Mutations in a minibinder against the KBTBD6 BTB domain

The binder covered a largely hydrophobic, partly helical surface with an acidic edge on the BTB domain of human Kelch repeat and BTB domain-containing protein 6 (KBTBD6). Nothing was measured: the structures were predicted, and every outcome came from comparing computed interfaces.

Target sequence: CDVTIEVVTPGSGPGTGRLFPCNRNVLAAACPYFKSMFTGGMYESQQASVTMHDVDAESFEVLVDYCYTGRVSLSE

Starting binder, 72 residues: NRVEETKEEIKSMLEEAEAYVSAVSSRGVSPSALRALSIMRRSFKNVKKSKRLDSLLFYRDLFRVLLEVVLQ

The two are predicted to dock like this:
Amino acid sequence: CDVTIEVVTPGSGPGTGRLFPCNRNVLAAACPYFKSMFTGGMYESQQASVTMHDVDAESFEVLVDYCYTGRVSLSE
Amino acid sequence: NRVEETKEEIKSMLEEAEAYVSAVSSRGVSPSALRALSIMRRSFKNVKKSKRLDSLLFYRDLFRVLLEVVLQ
């Protein structure tokens, strides 16, 4: 993994953010959102960590799983 | 503006998913389609409140993926 994405739900207590260690190339190849994130912002595109705002961790997990597997995991 | 345009895009995808499920409900709706729609409904609450374009672009791509699941 070459990036860790932290997802913090609004109103969460300290230390409750979820960490998603990911591969930039996997995410960018699968999803225009991640492609723009990793090629658009100067500092964010180069940072080893990124923080997501206003996104719940469950929704983020669904999209990341899709990027890695090509399928949507809905068992939960 | 771009924020509102993106929200409308996301809303349109939710409306398409809702219409599809309603149209096929008498024949049976797959569990995957129902769960995908459930996630779209829950996530849309965050979409309505958001003022951030980056968050909305995330949801747009999420909804594109979930809508494909619903329409299968």

The binder's third helix laid F58, L62, V65 and V69 along a strip running from target Y33 and F60 past V62 to Y66 and V72. Its second helix offered polar side chains to target D56, E58 and S59. This design was the first reference, meaning the best so far, from which each mutant was made and against which it was judged.

T6I+V24S+V29G was predicted to be tolerated, leaving the reference unchanged. These positions, in the first helix and the following loop, made no lasting contact with the target before or after mutation.

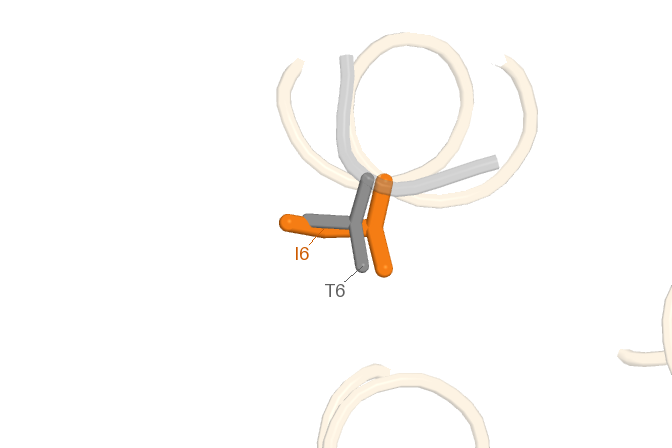
Binder T6I, with no target residue near enough to draw; close-ups show old side chains in gray, new ones in orange and target residues in blue. Here and below, any dashes link polar atoms that lie close in one sampled model; the text counts only contacts that most of the models share.

F58V ranked better and became the reference. In the third helix, valine kept the phenylalanine's contacts with target Y33, V55 and F60 but gave up M52, S59 and L63. Meanwhile, binder I39 reached target V62 and binder L66 reached target V72, so the smaller residue may have let the helices settle differently.

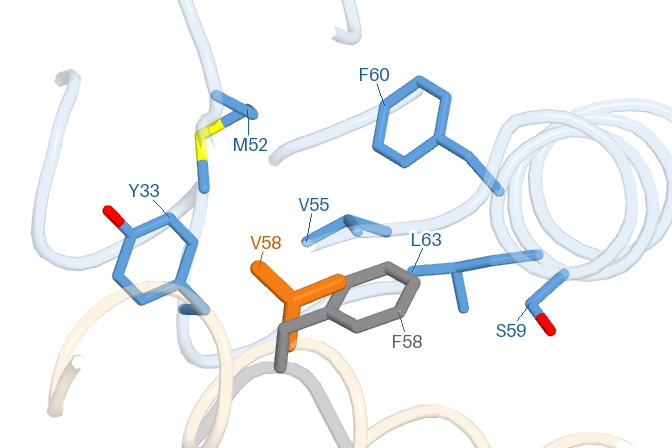
Binder F58V among target Y33, M52, V55, S59, F60 and L63.

P31M left the ranking about level and was not kept. Neither proline nor methionine engaged the target from this position early in the second helix.

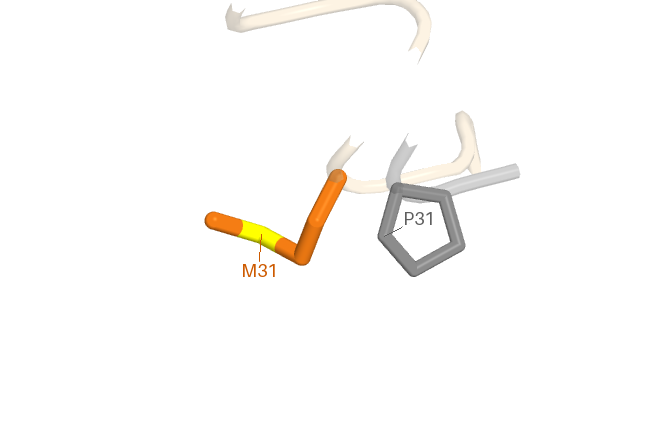
Binder P31M, with no target residue close enough to show.

A19S+V58F+V69K was expected to be a weaker binder. Binder position 19 lay off the interface, and F58 regained its broader contacts while I39 lost target V62. The lysine still lay against target V72, where its charge may have been unwelcome, but the reversal at 58 could also explain the loss.

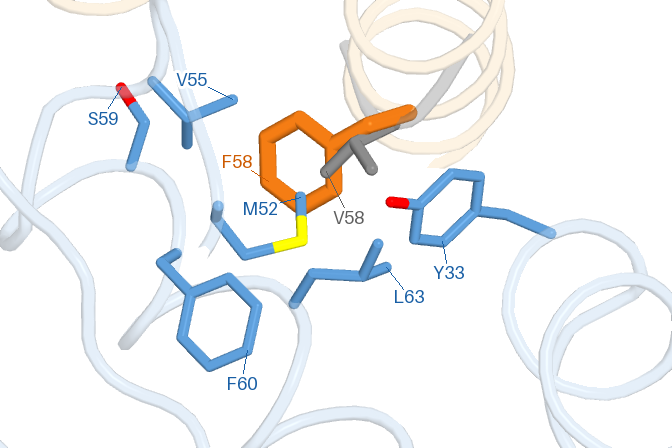
Binder V58F beside target Y33, M52, V55 and F60.

L62F was predicted to be severely damaging. The ring met the same target residues as the leucine, S59, V62 and L63, but several surrounding contacts disappeared, including the hydrogen bond from binder N46 to target D56. This central site on the third helix probably lacked room for a phenyl ring.

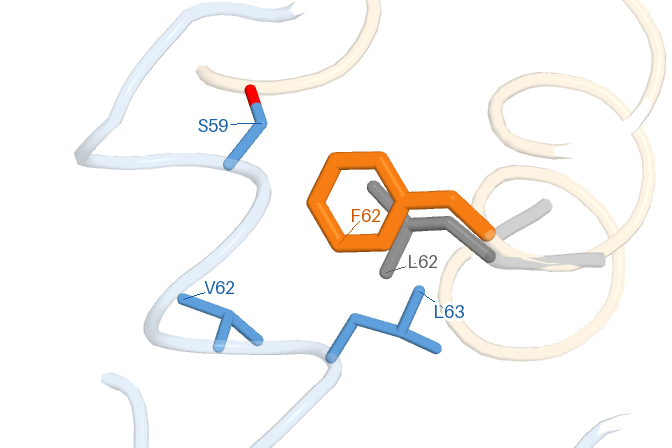
Binder L62F against target S59, V62 and L63.

D54E, in the binder's third helix, was predicted to be neutral and was set aside. Both acids rested against target Y33, and the extra methylene found no new partner.

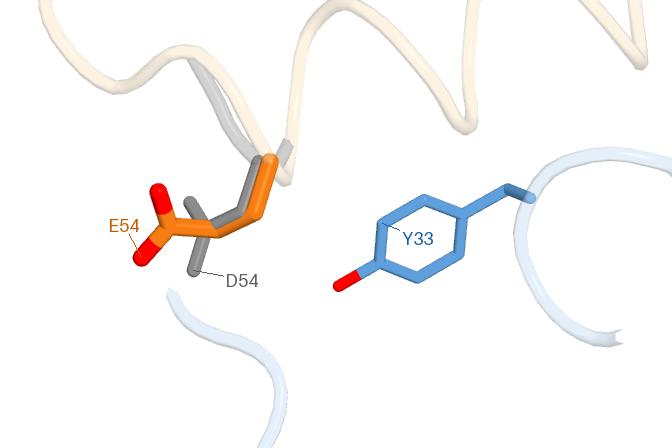
Binder D54E next to target Y33.

I39F+S55A+V58F was predicted to be advantageous, and all three mutations were carried forward. On the second helix, isoleucine had touched only target V62, whereas F39 spread across target E58, S59, V62 and L74. The alanine stayed against target D54, and binder F58 recovered its wider footprint. Since valine had earlier been preferred at 58, the added coverage at 39 was a plausible source of the gain, although this mutant did not isolate it.

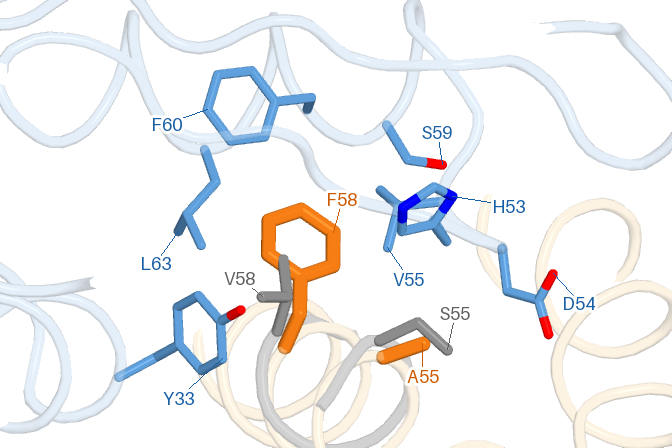
Binder V58F and S55A with target Y33, H53, D54, V55 and F60.

S43Y+R52E+Y59T ranked far worse. Binder Y59 had lain against target V55 and hydrogen-bonded to both backbone and side chain of target D56; threonine did none of this. Binder Y43 lost the serine's hydrogen bond to target S59, and E52 brought a negative charge close to target D54. Any of these could have contributed.

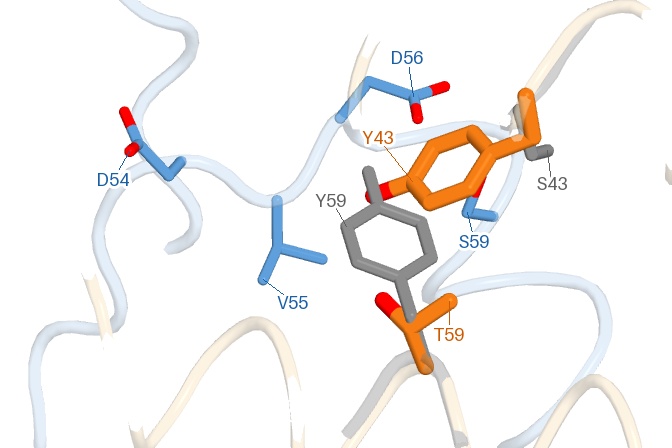
Binder S43Y and Y59T near target D54, V55, D56 and S59.

S50K was predicted to be tolerated but was not adopted. The loop serine had only grazed target D54, while lysine formed a salt bridge and a backbone hydrogen bond with it. Binder S43 and N46 lost their hydrogen bonds to the target, perhaps cancelling the benefit.

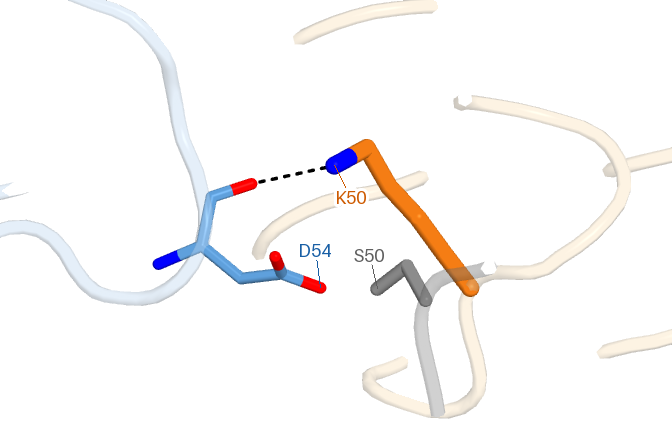
Binder S50K beside target D54.

F44W+N46M+A55S ranked alongside the reference, which stayed in place. Binder position 44 had no regular partner on the target, and either small residue at 55 lay against target D54. Methionine replaced the asparagine's hydrogen bond to target D56 with simple packing, suggesting that this bond was dispensable.

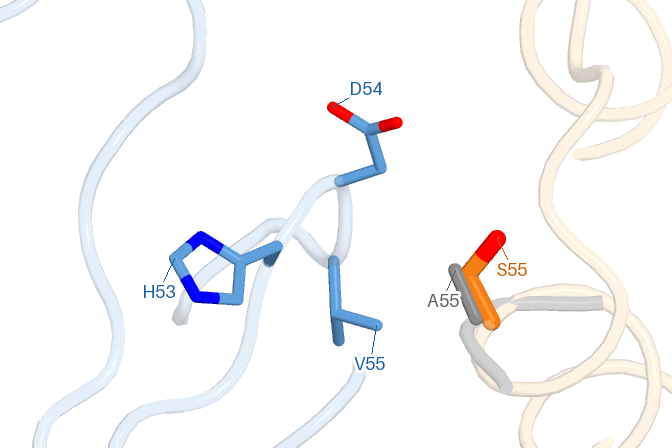
Binder A55S with target H53, D54 and V55.

S50Y+Y59K+D61I was expected to be a much weaker binder. The complex could not be modelled reliably, so the new contacts were unknown. The mutations removed both the tyrosine that bonded to target D56 and the aspartate that bonded to the backbone of target Y33, but the blame could not be assigned.

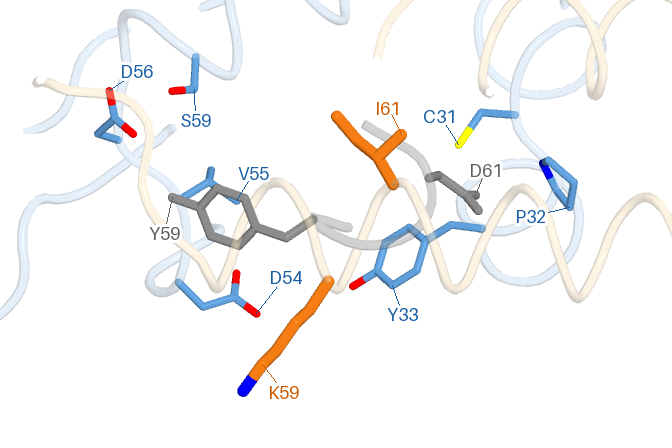
Binder D61I and Y59K with target C31, P32, Y33, V55 and D56.

E4K made no appreciable difference to the ranking and was dropped. The charge reversal sat on the first helix, clear of the target.

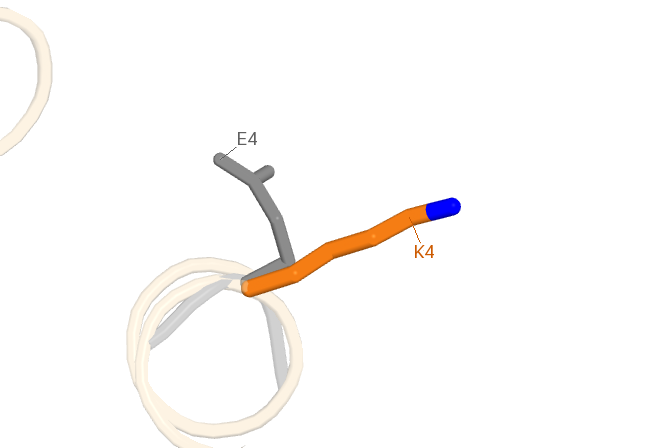
Binder E4K, with no target residue within drawing distance.

R27S+F39I+R52N was predicted to be damaging. Binder position 27 was outside the interface, and N52 gained hydrogen bonds to target H53 and D54. Isoleucine, however, only brushed target V62, giving up the ring's broad coverage, which made it the likeliest cause among the three.

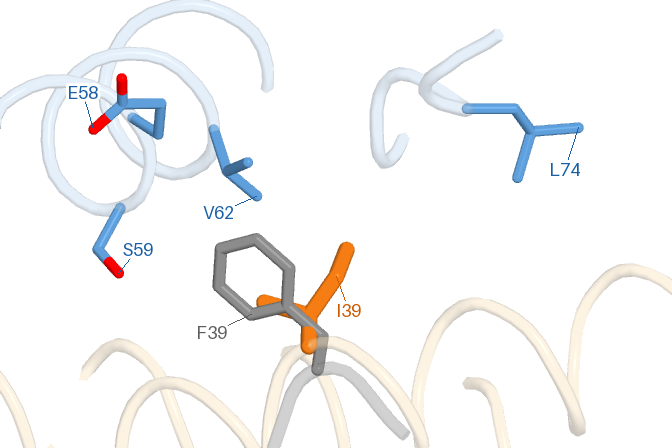
Binder F39I facing target E58, S59, V62 and L74.

F39K ranked about even, so phenylalanine stayed. Lysine lost target V62 but still lay against S59 and L74, while its amine formed salt bridges with target D56 and E58 and a hydrogen bond to S59. At this boundary between nonpolar and acidic surface, charge pairing apparently could substitute for aromatic packing.

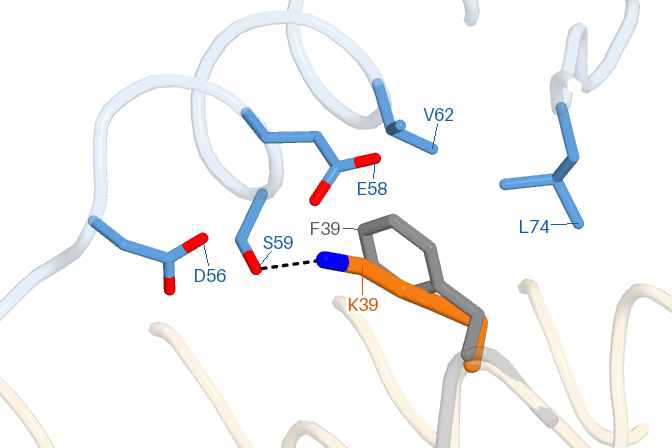
Binder F39K among target D56, E58, S59, V62 and L74.

D61Q ranked slightly better and became the reference. This third-helix residue kept target C31 and Y33, lost P32 and the hydrogen bond to the Y33 backbone, and reached target L63. A longer, uncharged side chain may have suited this mostly nonpolar patch a little better.

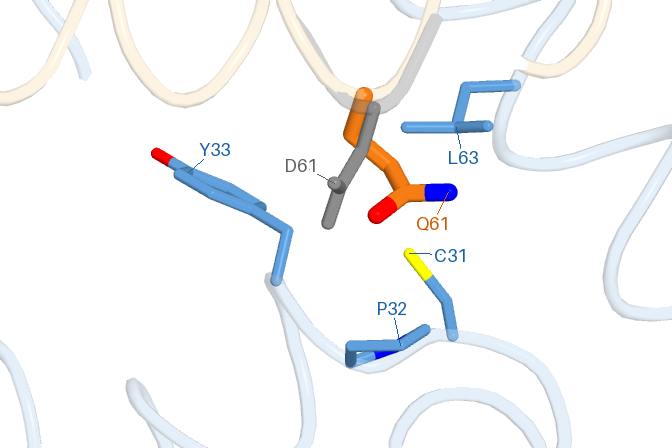
Binder D61Q with target C31, P32, Y33 and L63.

A36I+S43Q+L66F was predicted to be tolerated, without displacing the reference. Binder I36 reached target V72 and L74, Q43 preserved the hydrogen bond to target S59, and F66 shifted from target L74 to V62 and V72. Binder R35 and F39 lost target L74 and V62 respectively, so the added bulk seemed mainly to redistribute the packing.

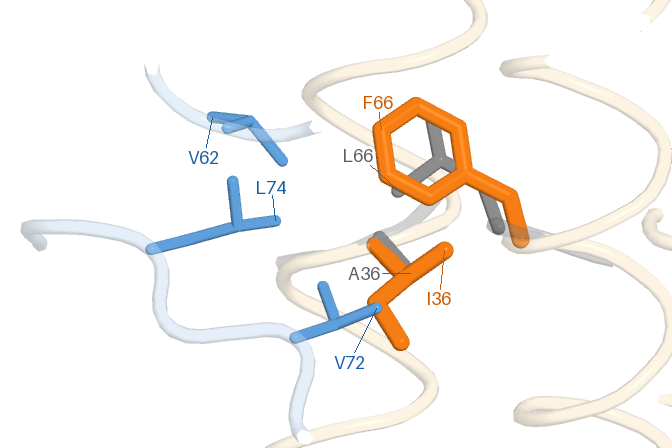
Binder L66F and A36I around target V62, V72 and L74.

The best design overall was the D61Q mutant, which differed from the start by I39F+S55A+D61Q. It ranked far better than the starting binder, and its interface was predicted with confidence.

Final binder: NRVEETKEEIKSMLEEAEAYVSAVSSRGVSPSALRALSFMRRSFKNVKKSKRLDALLFYRQLFRVLLEVVLQ

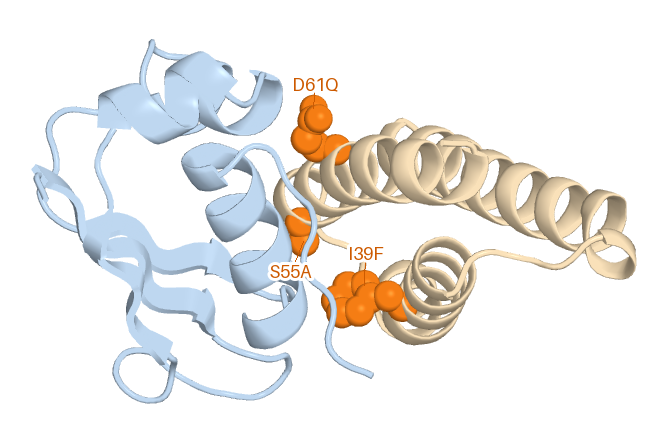
The final complex, with the target in pale blue, the binder in pale orange and side chains that differ from the start as orange spheres.

Taken together, the predictions favored a hydrophobic third-helix face, built from binder positions 58, 62, 65, 66 and 69, over the target's nonpolar strip. Leucine suited 62 far better than phenylalanine, and glutamine had a slight edge over aspartate at 61. The best design carried phenylalanine at 58, yet valine won the only isolated comparison and was never tried alongside binder F39. On the second helix, position 39 appeared to need reach toward target E58, S59 and L74, which either phenylalanine or lysine supplied.

At the acidic edge, the favored designs kept binder Y59 bonded to target D56; both mutants that replaced it fared far worse, though each carried other mutations. Extra salt bridges at the rim and changes away from the interface brought no predicted gain. The clearest thing to avoid was an aromatic ring at binder position 62, followed, on the evidence of combined mutations only, by losing the tyrosine at 59, returning to isoleucine at 39, placing an acid at 52 or putting a lysine at 69.